# Side-chain swaps in a minibinder for a 4Fe-4S dicluster protein

The binder covered a surface of loops, strands and helices on a 4Fe-4S dicluster domain-containing protein from Candidatus Verstraetearchaeota. All interfaces and binding changes described here were computed, and none was measured.

Target, possibly one domain of the protein: MMSYIVAPQKKLKEPIPVPGTKEKVTDLVIIHDQTKCTGCGQCMIGCAYKHFRTFDRRFGLLYVYEDPINKGRYVNANCSHCVFPMCLASCPKEAIYKDEKGIVRISPLLCVGCGTCNQACPIGIPRLDEERKVYVKCDFCDGEWPMCVQMCSSNALRLLPRKEAFEYVKKLRGGK

Starting minibinder, 73 residues: QRRRRFIAYVMYLFRQFLRDKYSEEDIMEEILIIMNNFGNERNILSVLKYLLRYFSSRHSKIRKFSEKIIRLL

The predicted pose of the binder on its target:
Amino acid sequence: MMSYIVAPQKKLKEPIPVPGTKEKVTDLVIIHDQTKCTGCGQCMIGCAYKHFRTFDRRFGLLYVYEDPINKGRYVNANCSHCVFPMCLASCPKEAIYKDEKGIVRISPLLCVGCGTCNQACPIGIPRLDEERKVYVKCDFCDGEWPMCVQMCSSNALRLLPRKEAFEYVKKLRGGK
Amino acid sequence: QRRRRFIAYVMYLFRQFLRDKYSEEDIMEEILIIMNNFGNERNILSVLKYLLRYFSSRHSKIRKFSEKIIRLL
């Protein structure tokens, strides 16, 4: 008799404390498998619709672009909700904080639109919302099943426990 | 510029690593997950390799860590 497979965790639960620090992080992370990505952009479109009610993929809070080294492959830049977020550390208005699930967020009430968070982020995730004149960034879909992962039909975007994600990324790097 | 952002990030992360008892596994995890967002961009990889080698000569804690992660890059 075939055993039943337990469904993968699809939303954030208890954050994980980082030993030796005062930091907590999300118990799941979003990672990208470049070997499976088709560059279709559905993840950006889904994110844009969820957050801004538009199908213009430029409004997405993640970014897909062709890999400048491996032509025909695509990079997907997602917010890592870092252990030590540079965006948080750099914000002059203290508008950026880590919530109780470990999600790194920007308060639109405190943000003044200066762009320091974008300049400090190694990935460049925060972007200006031209209409509201504040910076916006990925919010992990409030800890629910991320729209970008849902929209990824090739399973290139993966929502994984941190230790699984680390092993997965090691395997991808080792196979290159 | 992206290179400058990455240098600043790595310097900041190394400071946290050296100050706190942040484990080698946790810092390696953070670096590799972040690097996954750059693909195989040559300039970013070269900067990380340089910083790892440079700081390895000054800090044994970074030296042990860097030997592992350089093999993966």

Binder helix 1 lay across target F84, M86 and N118 to P122. Helix 2 reached target V83, N78, I123 and the helix bearing F166, which binder helix 4 also touched. Each variant was built on the running best and compared with it. Residues belong to the binder unless marked as the target's.

## Helices 1 and 2 and their flanking loops

The predicted effect of A8→R/D20→G on binding was favorable, and both swaps were kept. In helix 1, R8 grazed target Q119 as well as M86, which alanine had already brushed. Loop residue 20 lost a faint contact. Such small changes did not explain the gain.

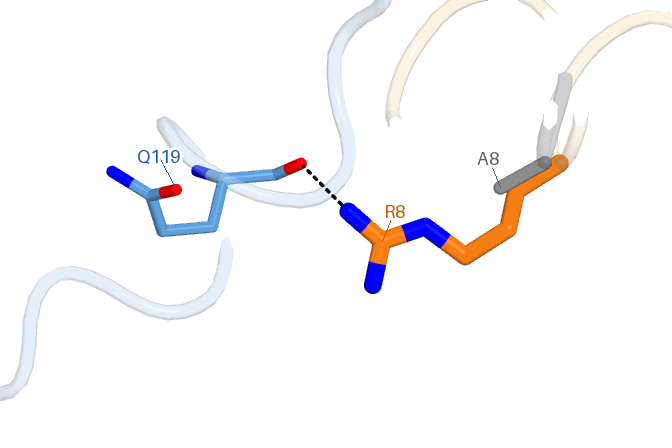
A8→R beside target Q119, with the old side chain gray, the new one orange and target residues blue. These views use one predicted model apiece and draw its polar contacts as dashes; the text follows the consensus of the predictions, so the two can differ.

Summary for N37→H/F38→I: a predicted setback. In helix 2, H37 added hydrogen bonds to the target backbone at I30 and N76, but I38 held only target I123, where phenylalanine had also covered P122. The lost ring may have outweighed the new bonds, though neither swap was tested alone.

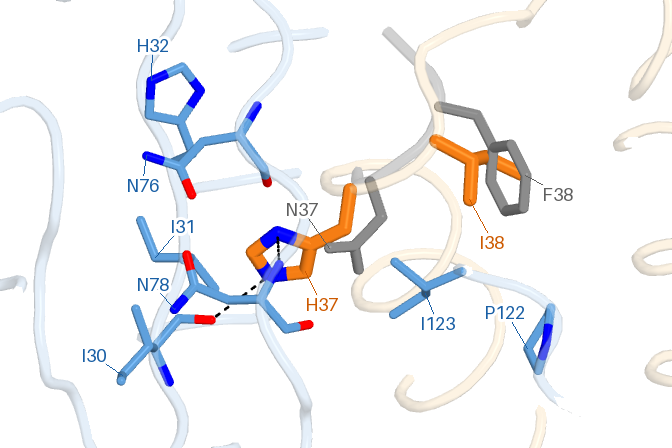
N37→H/F38→I with target I30, N76, N78, P122 and I123.

For binding, L32→M/E41→D was predicted to be beneficial, and the pair joined the running best. M32 in helix 2 stayed against target F166 and V169 while trading K170 for R173; flexible methionine may have fitted that helix face better. In the following loop, D41 gave up a slight touch on target Y65.

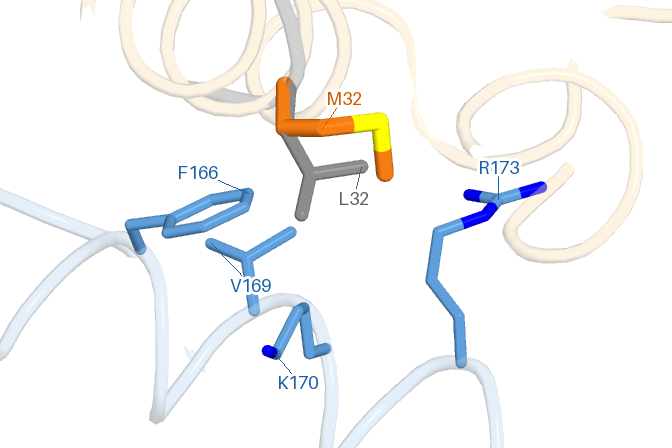
L32→M with target F166, V169, K170 and R173.

The modelled effect of E29→M/N37→S was neutral, so the running best stood. M29 replaced a salt bridge to target K163 with nonpolar contact and still met F166. The small S37 retained target I123 but lost A77 and the backbone bond to N78. Either these losses mattered little or the swaps offset each other.

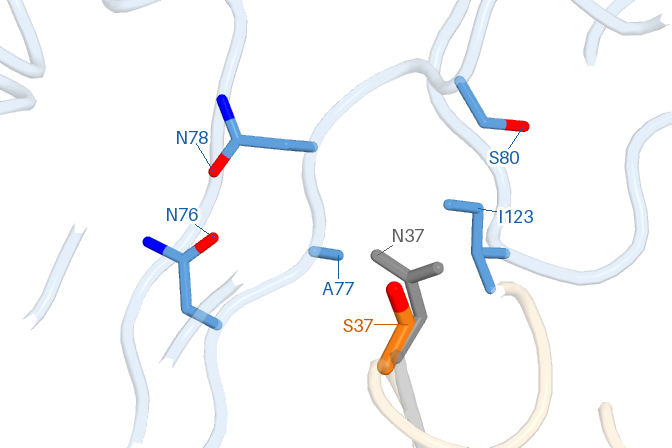
N37→S with target A77, N78 and I123.

## Helix 2 from target V83 to N78

Summary for F6→W/E30→F/N40→L: a large predicted setback. E30 had formed a salt bridge with target R162 and a hydrogen bond to the backbone of V83. Phenylalanine could make neither and only brushed target F84. Positions 6 and 40 had little contact before or after. The binder also shifted, pulling Y12, Q16 and K21 off target F84.

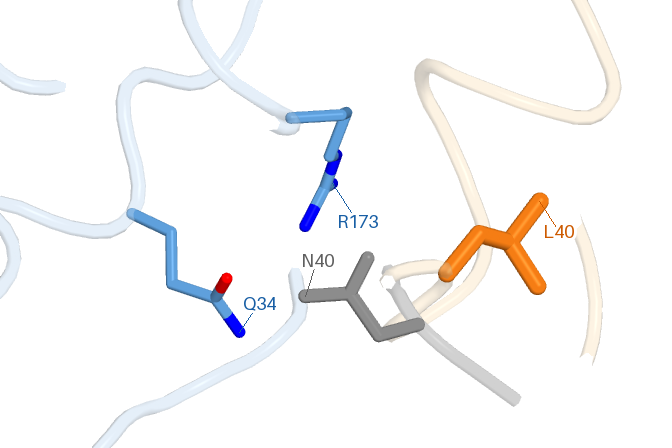
N40→L near target Q34 and R173.

For binding, Y22→M/E29→I/N37→K was computed to be beneficial, and all three were carried forward. Loop residue M22 kept target F84 but left V83. I29 exchanged the salt bridge for packing against target R162 and K163, whose long stems offer nonpolar surface, and retained F166. K37 hydrogen-bonded to the target's I30 backbone and to both backbone and side chain of N78. Lysine's reach plausibly helped, but the credit was shared.

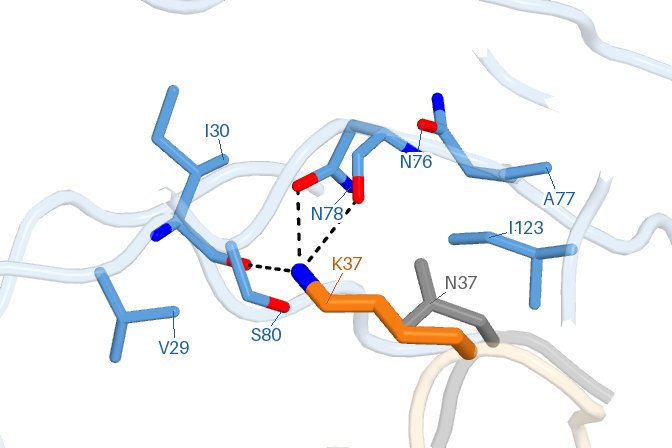
N37→K with target I30, A77, N78 and I123.

The predicted effect of N36→S/F38→M was detrimental. The shorter S36 lost target I31 and the hydrogen bond to the H32 backbone. M38 only skimmed the target, where phenylalanine had rested on P122 and I123. Both swaps loosened the end of helix 2, which may explain the decline.

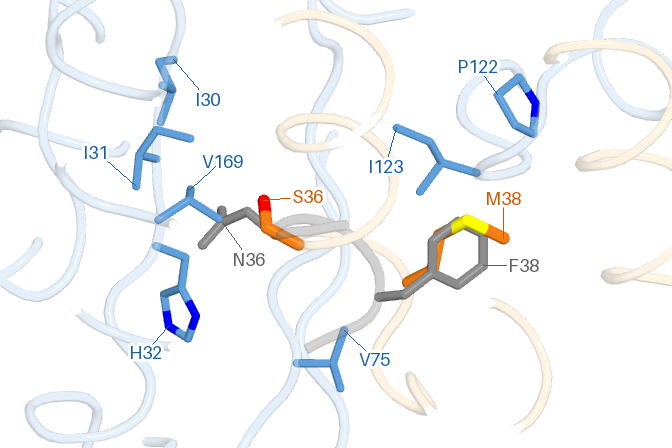
N36→S/F38→M with target I31, H32, P122, I123 and V169.

Summary for E30→L/K37→R: a major setback in the prediction. L30 touched target C82 but lost V83 and the R162 salt bridge. R37 moved its hydrogen bonds from target I30 and N78 to Y65 and the N76 backbone. For a second time, a steep fall accompanied removal of the acid at position 30.

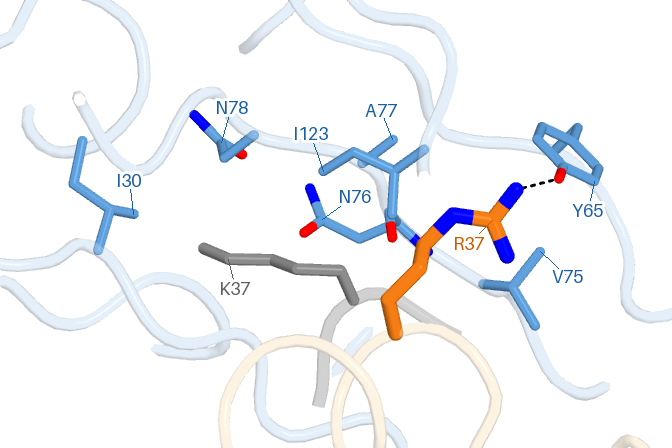
K37→R with target I30, Y65, N76, N78 and I123.

## The start of helix 1 and the target's F166 helix

For binding, R5→Y/D41→V was predicted to be strongly detrimental. R5 had hydrogen-bonded to target N118 and the Q119 backbone while lying along C121 and P122. Tyrosine kept only contact with target Q119, and new bonds from R2 apparently did not compensate. Position 41 was hardly engaged, making the lost arginine the likelier cause.

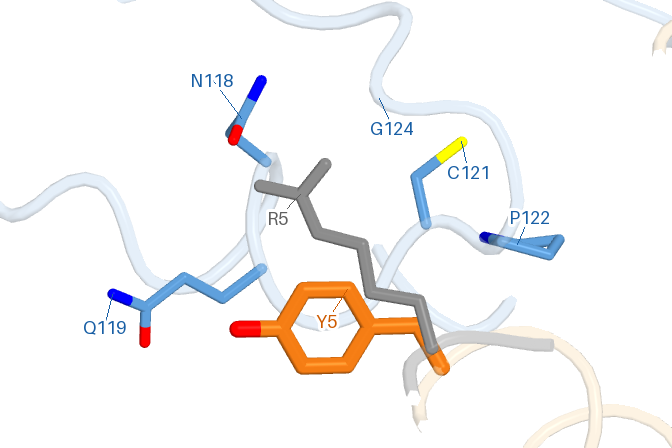
R5→Y with target N118, Q119, C121 and P122.

The computed effect of R2→Q/L72→W was neutral, and neither swap was kept. Q2 lost arginine's hydrogen bond to target Y65. In helix 4, W72 met target F166 and K170 just as leucine had, so the larger ring found no new partner.

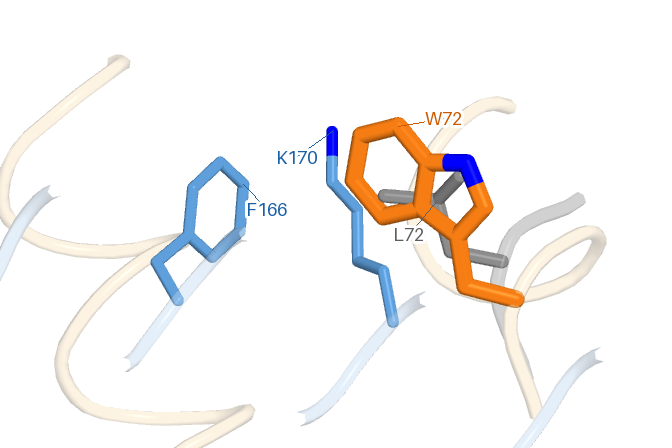
L72→W with target F166 and K170.

Summary for R5→E/M28→L/I33→M: a large modelled setback. L28 still touched target F166, and M33 moved from target V29 and R162 to I31, A165, F166 and V169. E5 stayed near target P122 but lost arginine's hydrogen bonds. A carboxylate cannot donate to backbone carbonyls, which probably contributed.

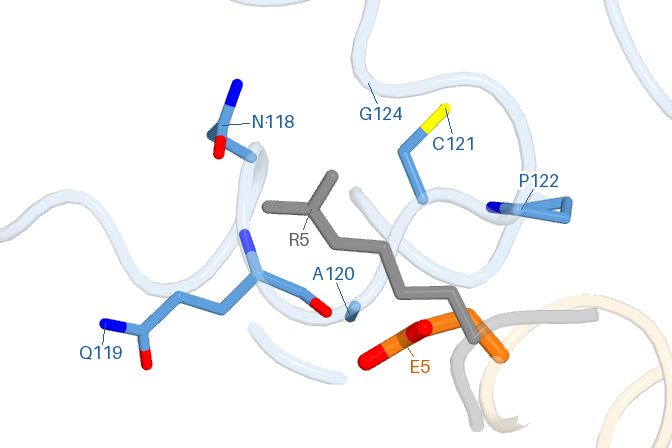
R5→E with target N118, Q119, A120, C121 and P122.

For binding, E30→Y/M35→H was expected to be highly detrimental. In helix 2, H35 turned a light touch on target R173 into a hydrogen bond. Y30 lay against target V83 and F84 but lost the R162 salt bridge, suggesting that aromatic packing was a poor substitute for charge here.

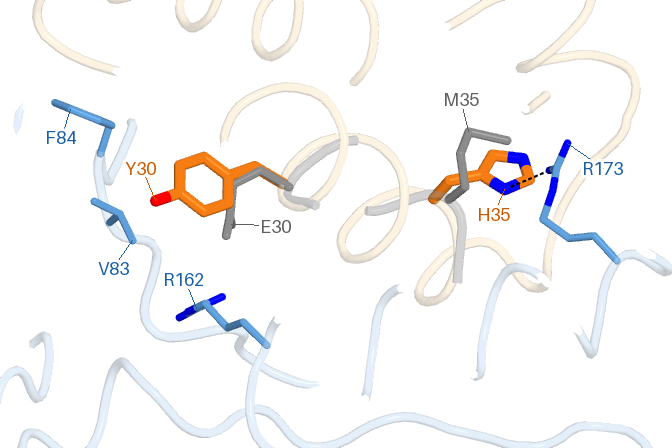
E30→Y/M35→H with target V83, F84, R162 and R173.

The predicted effect of F38→K/L72→F was neutral, leaving the running best unchanged. K38 traded ring packing for a hydrogen bond to the target's P122 backbone. F72 kept target K170, left F166 and made a backbone bond to R173. Position 38 therefore did not strictly need a ring, perhaps because a polar bond could stand in.

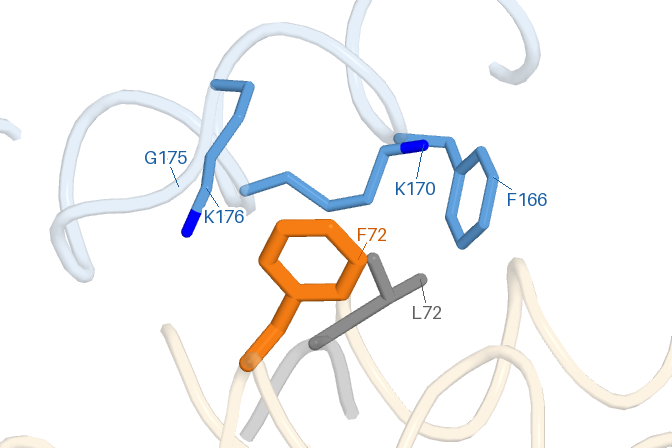
L72→F with target F166 and K170.

## Around target P122 and the loop after helix 2

Summary for E25→T/I34→V: a neutral change in the model, and it was not adopted. Both sat in helix 2, where T25 lost only a marginal contact with target K163. V34 rested on target P122 as isoleucine had, so the missing methyl group seemed dispensable.

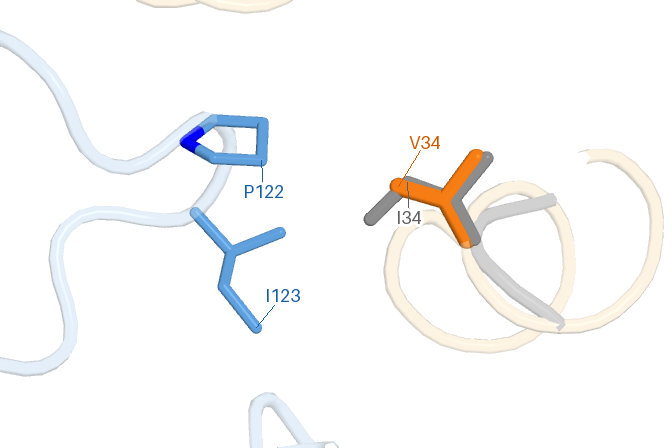
I34→V with target P122 and I123.

For binding, E30→H/I34→N/N43→T was predicted to be severely detrimental. H30 retained target V83, but the mostly uncharged histidine made no salt bridge to R162. N34 left target P122 for a hydrogen bond to S80. Position 43, in helix 3, had no lasting contact either way. The lost charge pair was again a suspect, alongside the lost nonpolar contact.

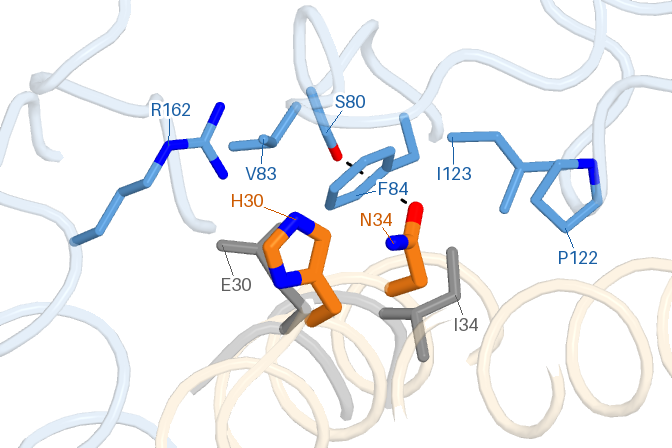
E30→H/I34→N with target S80, V83, P122 and R162.

The modelled effect of R2→M/Y12→N/K37→Y was neutral, so the running best remained. M2 dropped the bond to target Y65, and N12 kept M86 but lost F84. Y37 gave up lysine's hydrogen bonds, bonding instead to target Y65 and spreading over V75 to A77 while retaining I123. Position 37 apparently had more than one workable arrangement.

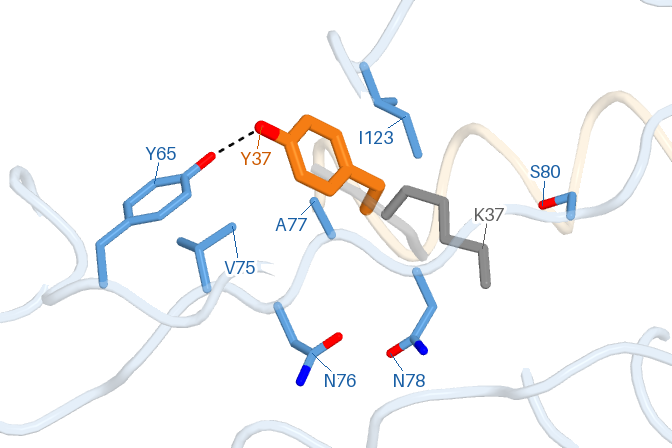
K37→Y with target Y65, V75, N76, A77, N78 and I123.

Summary for R5→I/G39→R/N40→R: a predicted setback. I5 touched target A120 and P122 but had no side-chain donor to replace arginine's bonds. In the loop, R39 bonded to the target's L172 backbone, while R40 lost asparagine's bonds to target Q34. The new arginines sat close to target R173 and R73, respectively, so repulsion may have added to the cost.

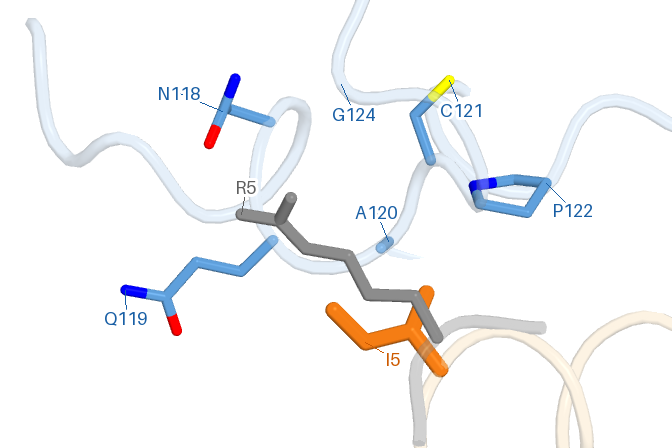
R5→I with target N118, Q119, A120 and P122.

## What this target wants from a binder

The best design overall combined A8→R/D20→G, L32→M/E41→D and Y22→M/E29→I/N37→K. It was predicted to bind far better than the start, with a confidently modelled interface.

Final sequence: QRRRRFIRYVMYLFRQFLRGKMSEEDIMIEIMIIMNKFGNDRNILSVLKYLLRYFSSRHSKIRKFSEKIIRLL

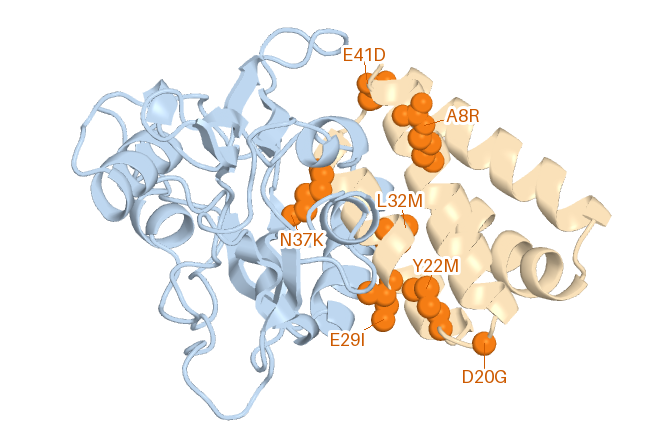
The final complex, with the target pale blue, the binder pale orange and side chains that differ from the start as orange spheres.

The predictions most consistently favored keeping R5, donating hydrogen bonds around target N118 and Q119, and E30, paired with target R162. Every variant replacing either fared worse, although each also carried other swaps.

Between and beside those anchors, the favored design placed nonpolar M28, I29, M32 and L72 against the target's F166 helix, I34 and F38 on target P122, and Y9, Y12 and M22 on the target's F84 and M86 patch. N36 and K37 supplied hydrogen bonds to the target backbone. Positions 2, 37 and 72 appeared to tolerate varied side chains, and valine served at 34.

The predictions argued against uncharged residues at 30, loss of the arginine at 5 and, more tentatively, isoleucine or methionine at 38, serine at 36 and added positive charge at 39 and 40.